# Changing an antibody Fv against a putative pterin-4-alpha-carbinolamine dehydratase

The target, a putative pterin-4-alpha-carbinolamine dehydratase from Rhodospirillales: MAKLDTSTIEAALADLPGWTLAEDGLSIARSYKFRDFNAAFGFMGRVALMAEKMDHHPEWFNVYNKVDVTLTTHSDGGVTQKDIDLARFIEAIKS

The starting Fv (H: heavy, L: light, each numbered sequentially): VH: QVQLVQSGGGLVKPGGSLRLSCAASGFNINEFRTSWIRQAPGKGLEWVSDIQGKEGKTEYADFVKGRLTISRDNVKNSMYLHMNSLRVEDTAVYYCARQNSPFDVWGQGTLVTVSA VL: EIVMTQSPGTLSLSPGETATLSCRASQMINEDYVAWYQQRRGQAPRLLIYGGDIHSTDTPDRFRGSGSGTDFILTISRLEPEDFAVYYCQYYKKSLYTFGQGTKLEIK

A model of the two together, with the target as the first chain:
Amino acid sequence: MAKLDTSTIEAALADLPGWTLAEDGLSIARSYKFRDFNAAFGFMGRVALMAEKMDHHPEWFNVYNKVDVTLTTHSDGGVTQKDIDLARFIEAIKS
Amino acid sequence: QVQLVQSGGGLVKPGGSLRLSCAASGFNINEFRTSWIRQAPGKGLEWVSDIQGKEGKTEYADFVKGRLTISRDNVKNSMYLHMNSLRVEDTAVYYCARQNSPFDVWGQGTLVTVSA
Amino acid sequence: EIVMTQSPGTLSLSPGETATLSCRASQMINEDYVAWYQQRRGQAPRLLIYGGDIHSTDTPDRFRGSGSGTDFILTISRLEPEDFAVYYCQYYKKSLYTFGQGTKLEIK
């Protein structure tokens, strides 16, 4: 899996509103806010199942109804198609 | 730490030329789309032009057509707006802004006054 | 092309009150592409909210974005003196000049 160039990442992020590129260009991130902890944890559970199936896991942080998600591919030192694919899955299940 | 610092504005007569500068620090200007946005006195925000990060592809608003040119110097980590054939209606504060999804970093603004 | 129309043009309120600023799109849009900017007098705009309701860095919790379809709202609870400024909405998918015309929030 090869690190994507910034033009490819920019094109992908144009269809992933709310997702941003880190200052060093090596990760993408989005924050989510839910009604309550139940909704936030349910969201994380669904993401976790897909992450395990893909063998590609987010860096994330949860406090009550807030979930901060960061995606990067450590073995390739930046953003790869796996990060984009997981971001798209996460967007498909939020609600 | 992330910022855009502008320079190069001033007073110029109609038909004149000016170059605006926008220097980035805390990020590489060739990794993000960067735009020029202007604001006439007492008016709202109007997008002028942008330059794509890596490949440097440029886009311009229709009212600019052929008069203003955006460029970038990756060594100086800076973007420029080359302004030619200036008109009185080009009088505005010109901002440079980084696009990371929407415009998340803005320069402080540079006033351009076009007056006979 | 999508036009963003803000109302009211000017809103006069006192500190401690709640401001409701409206932004209407000329056709239905995905609310996740709506952003809000604050511009204090003599300053550059700064991003407050993007992705519909995501706070940019250092945006106070009293700022909230909401809405869907064609109608979007910025709510500012418990107004502070520094909140009296001009606010712009923006649709930021494919249209690089789709800012609303601004709402001036002024102290009564």

Every structure and binding outcome here came from computation, not experiment.

## Round 1: L:Y50→L and L:K93→N

Together, L:Y50→L and L:K93→N were predicted to impair binding severely. The framework residue L:Y50 had rested against target G18 and T20, while L:K93 had only grazed target D15. The variant could not be placed reliably, leaving the cause unclear. The starting design remained the running best.

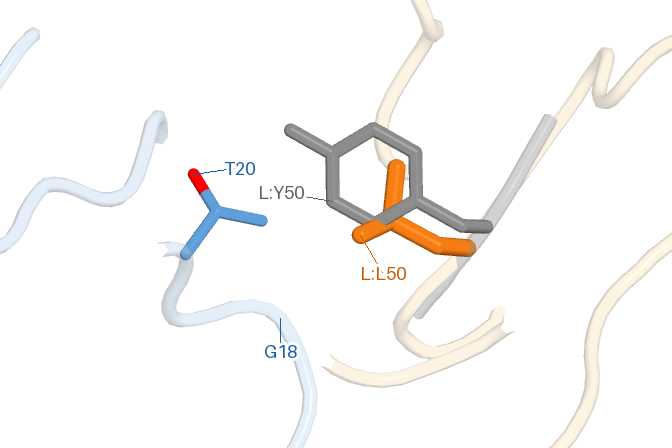
L:Y50→L overlaid on the earlier pose, with the old side chain gray, the new one orange, and target G18 and T20 blue. Here and below, any dashes link polar atoms that lie close in one sampled model; the description keeps to bonds found in a majority of the models.

## Round 2: H:Q52→L and H:K54→D

The CDR-H2 changes H:Q52→L and H:K54→D were predicted to improve binding, and both were carried forward. Glutamine had skimmed target S7 and E10, whereas leucine settled against E10. Lysine had brushed target D5, T6 and S7, and aspartate made no lasting contact. Elsewhere, L:K93 gained a salt bridge to target D15. Either new contact may have helped.

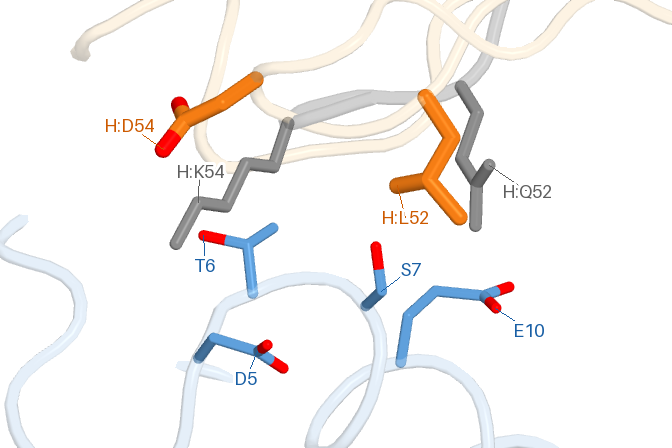
H:Q52→L and H:K54→D beside target D5, T6, S7 and E10.

## Round 3: H:F27→H and L:Y33→V

Combining H:F27→H with L:Y33→V was predicted to diminish binding greatly. Position H:27 stayed marginal to target E23. In CDR-L1, valine kept the tyrosine's contact with target P17 but lost its hydrogen bond to the A14 backbone, a plausible cost. The L:K93 salt bridge also disappeared, and H:D104 approached the similarly charged target E23.

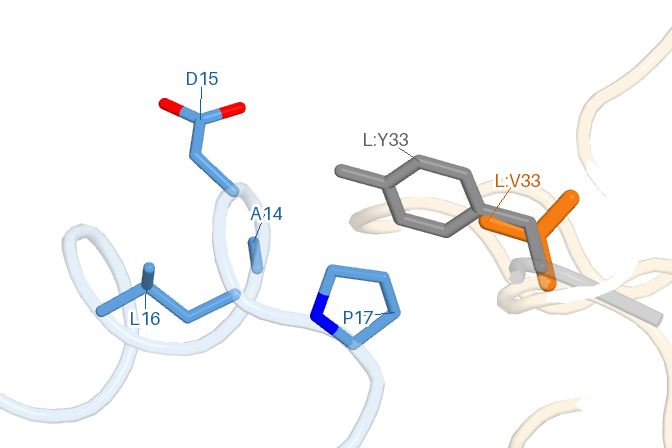
L:Y33→V beside target A14 through P17.

## Round 4: H:F27→M and H:G53→D

The pair H:F27→M and H:G53→D was predicted to be very harmful. The original residues had lightly touched target E23 and S7, respectively, and no dependable model of the new complex emerged. Aspartate might have crowded CDR-H2 or repelled target E10, but its effect was not isolated.

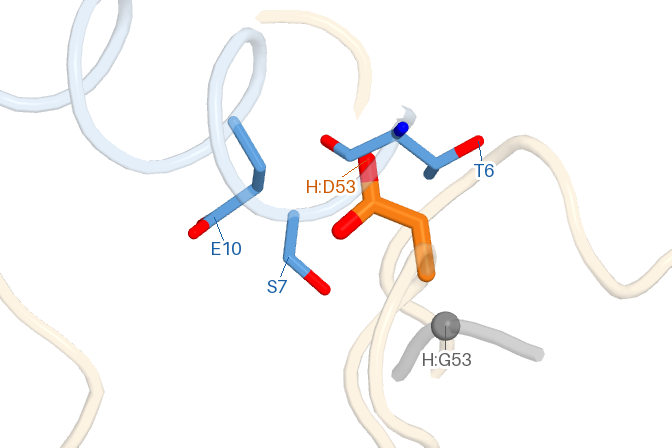
H:G53→D overlaid on the earlier pose near target T6, S7 and E10.

## Round 5: L:Y33→L

On its own, L:Y33→L was predicted to impair binding sharply. Tyrosine had lain against target P17 and hydrogen-bonded to the A14 backbone, while the leucine variant had no trustworthy placement. Leucine lacks both ring and hydroxyl, so hydrophobicity alone appeared insufficient here.

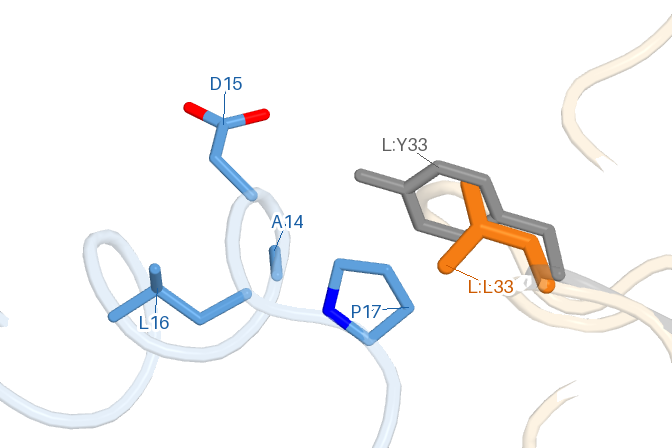
L:Y33→L superimposed on the earlier pose beside target A14 through P17.

## Round 6: H:R33→N

Binding was predicted to diminish steeply with H:R33→N. This CDR-H1 arginine had formed a salt bridge with target E10, and without it the complex could not be modelled with confidence. Short, neutral asparagine probably could not replace that pairing.

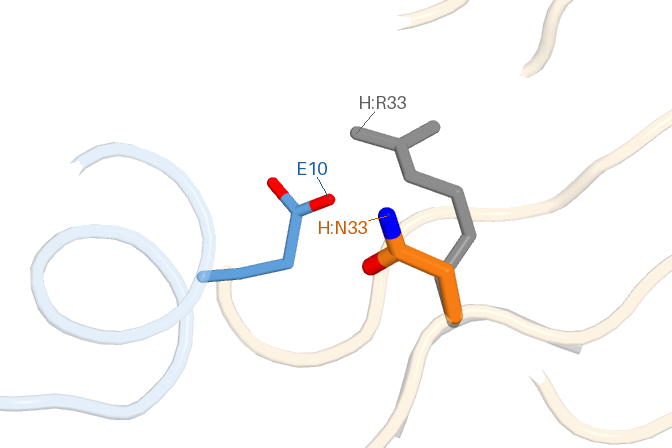
H:R33→N overlaid on the earlier pose near target E10.

## Round 7: H:G26→R and L:Y92→W

H:G26→R with L:Y92→W was predicted to be harmful. Glycine had grazed target E23, and arginine found no stable partner. In CDR-L3, tryptophan pressed against target P17, which tyrosine had only skimmed. H:L52 also gained contact with target S7, while L:I54 lost contact with G18. These mixed shifts did not clearly explain the decline.

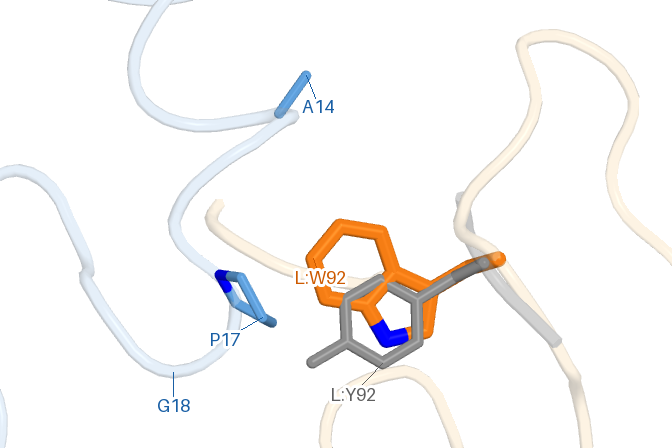
L:Y92→W beside target A14, P17 and G18.

## Round 8: H:L52→S

The single change H:L52→S was predicted to impair binding heavily. Leucine had leaned on target E10, but the serine variant's position on the target was uncertain. Serine may simply have been too short to reach the glutamate.

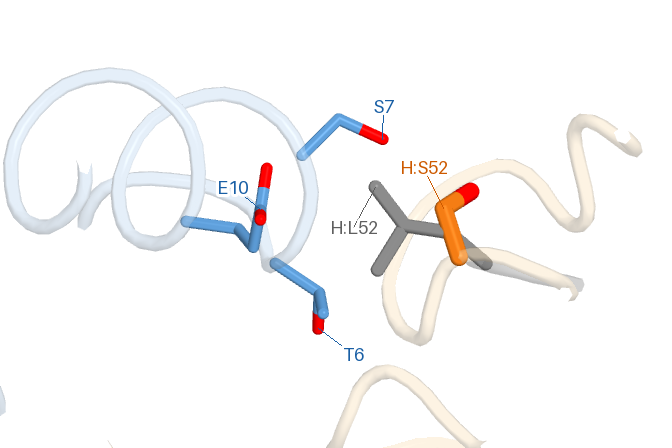
H:L52→S superimposed on the earlier pose near target T6, S7 and E10.

## Round 9: H:F32→W and H:G53→N

Introducing H:F32→W and H:G53→N was predicted to diminish binding greatly. Tryptophan extended phenylalanine's contact with target L21 to A22 and E23, and asparagine hydrogen-bonded to target E10. However, H:L52 lost its hold on E10, and H:D104 came close to the negative E23. The larger residues may have won their contacts by displacing a better arrangement.

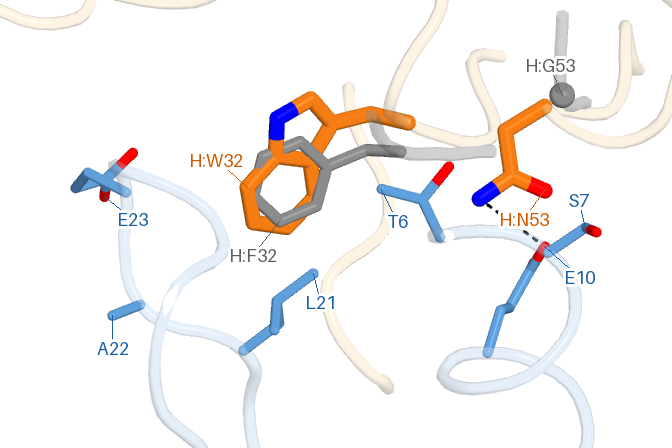
H:F32→W and H:G53→N with target S7, E10 and L21 through E23.

## Round 10: H:R33→K and H:R98→V

Applied together, H:R33→K and H:R98→V were predicted to be highly harmful. The arginines had formed salt bridges with target E10 and E23, respectively, and the variant yielded no reliable complex. Valine removed a charge, while lysine kept one with different reach and geometry. Either could have been responsible.

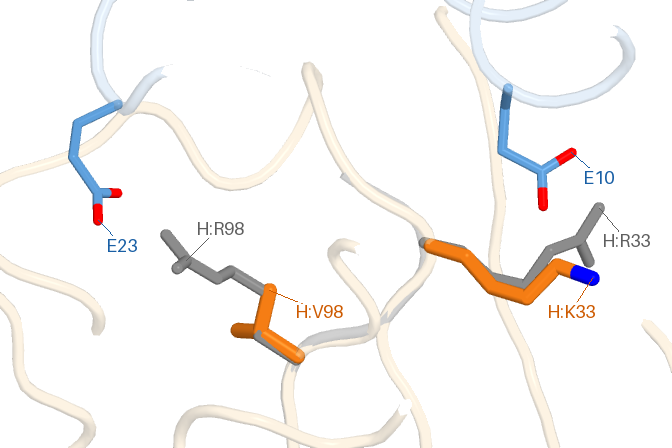
H:R33→K and H:R98→V overlaid on the earlier pose with target E10 and E23.

## Round 11: L:D32→A and L:Y33→F

The neighboring changes L:D32→A and L:Y33→F were predicted to impair binding. Alanine still met target P17 but gave up a salt bridge to K94, along with an unfavorable approach to E91. Phenylalanine lay against target D15 and P17 without bonding to the A14 backbone. The lost polar contacts probably outweighed any relief from repulsion.

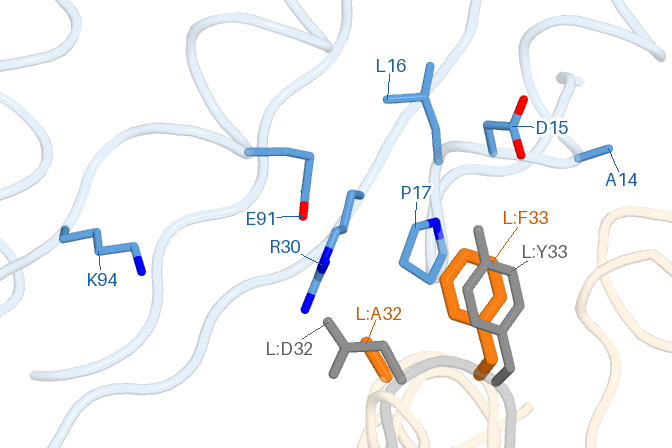
L:D32→A and L:Y33→F with target A14 through P17, E91 and K94.

## Round 12: L:Y33→D

L:Y33→D was predicted to diminish binding drastically, and no credible placement was found. Aspartate presumably could neither cover target P17 nor reach the A14 backbone as tyrosine had, and it may have been repelled by target D15.

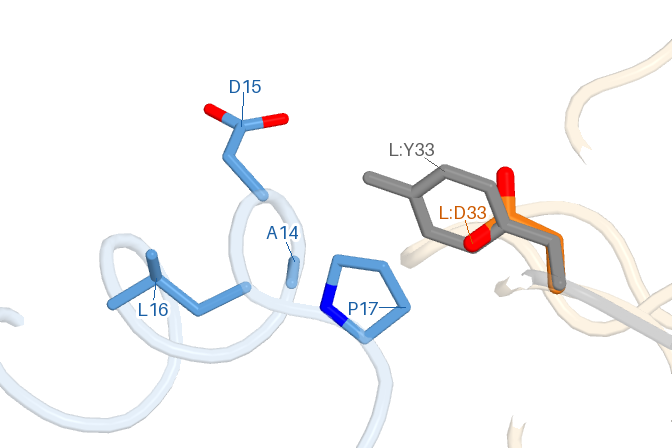
L:Y33→D overlaid on the earlier pose beside target A14 through P17.

## Round 13: H:F32→I and L:Y33→W

Pairing H:F32→I with L:Y33→W was predicted to be harmful. Isoleucine lost phenylalanine's contact with target L21 and only brushed T6 and E10. Tryptophan spread across target A14 through P17 but lacked tyrosine's hydrogen bond. Among other shifts, L:D32 gained a salt bridge to target R30 while L:K93 lost its own. Broader coverage apparently did not repay the losses.

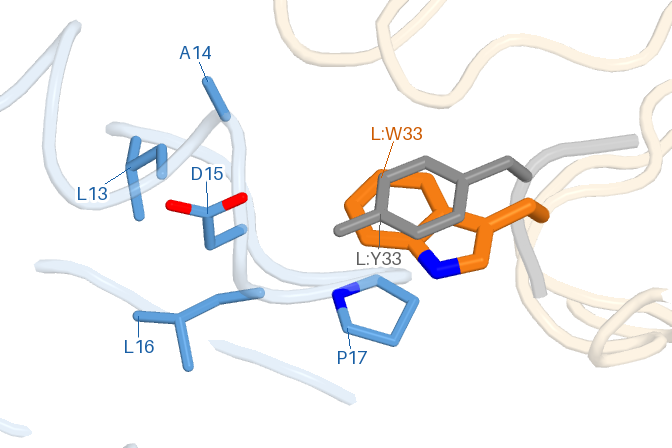
L:Y33→W beside target L13 through P17.

## Round 14: H:L52→Q and H:S101→N

The reversion H:L52→Q, together with H:S101→N, was predicted to boost binding, and this variant became the running best. Glutamine touched target S7 and hydrogen-bonded to E10, where leucine had offered only packing. H:D54 gained a bond to the target T6 backbone.

In CDR-H3, serine had merely skimmed target P17 through T20, whereas asparagine hydrogen-bonded to the backbone of L13, L16 and W19. An amide both donates and accepts hydrogen bonds, which likely suited this loop, although the changes were not tested separately.

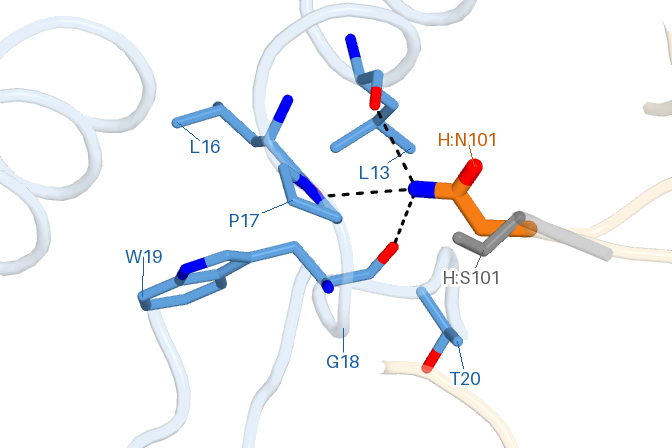
H:S101→N among target L13 and L16 through T20.

## Round 15: L:Y50→R

Binding was predicted to improve with L:Y50→R, which joined the running best. Arginine lay against target G18 and T20 just as tyrosine had, while L:D32 lost contact with target P17. A long side chain with a flat tip can cover a surface much as a ring does, but the contacts did not explain the gain.

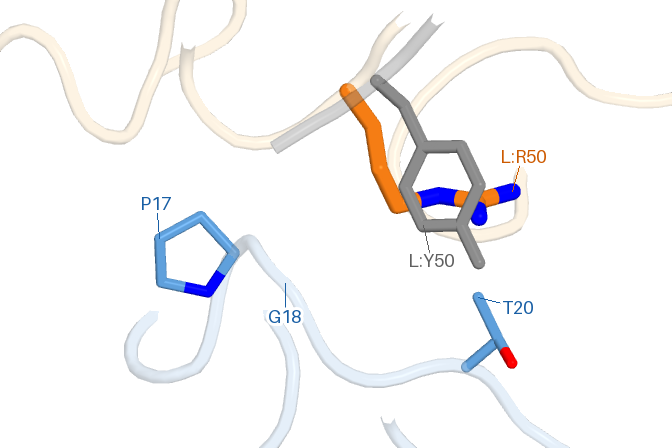
L:Y50→R beside target P17, G18 and T20.

## Round 16: H:N101→V

H:N101→V was predicted to impair binding severely, so asparagine stayed. Valine only grazed target L13 and W19, and the hydrogen bonds to the loop's backbone vanished. L:R50, L:I54 and L:Y92 also lost contacts, though H:D54 and L:D32 gained some. This isolated change suggested that the amide helped seat the whole loop.

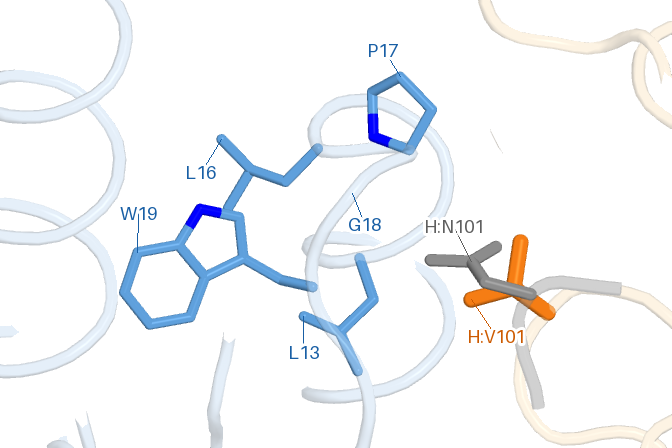
H:N101→V among target L13 and L16 through W19.

## The resulting design

The overall best came from round 15 and carried H:K54→D, H:S101→N and L:Y50→R. Together they were predicted to improve binding greatly over the start, with a confidently modelled interface.

Its sequence: VH: QVQLVQSGGGLVKPGGSLRLSCAASGFNINEFRTSWIRQAPGKGLEWVSDIQGDEGKTEYADFVKGRLTISRDNVKNSMYLHMNSLRVEDTAVYYCARQNNPFDVWGQGTLVTVSA VL: EIVMTQSPGTLSLSPGETATLSCRASQMINEDYVAWYQQRRGQAPRLLIRGGDIHSTDTPDRFRGSGSGTDFILTISRLEPEDFAVYYCQYYKKSLYTFGQGTKLEIK

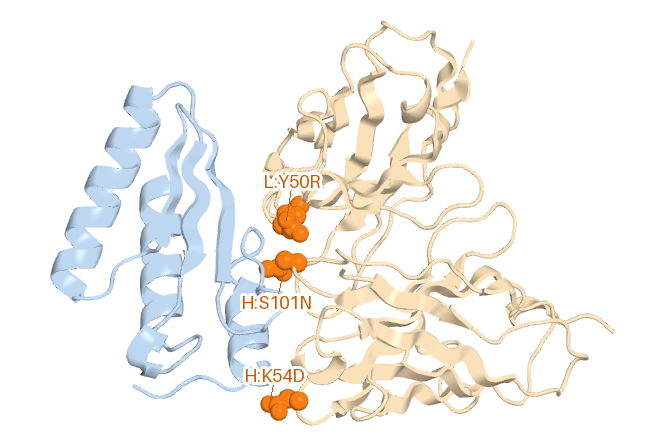
The whole final complex, with the target pale blue, the binder pale orange and side chains differing from the start as orange spheres.

## What this target wants from a binder

The predictions favored side chains that hydrogen-bonded to the target's backbone from L13 to L21: asparagines at H:100 and H:101, and tyrosines at L:33 and L:92. On either side, they favored arginines at H:33 and H:98, paired with target E10 and E23.

Position H:52 appeared to need enough length to reach E10, as glutamine or leucine had. Arginine was preferred to tyrosine at L:50, over target G18 and T20. The best design also kept H:F32 against target L21 and carried H:D54 beside T6, though neither was tested alone.

The predictions argued against replacing L:Y33, even with another aromatic, and against asparagine at H:33, serine at H:52 or valine at H:101. Enlarging H:G53 and introducing tryptophans were also disfavored, although only in paired changes. Overall, well-placed polar groups were predicted to serve binding better than added bulk.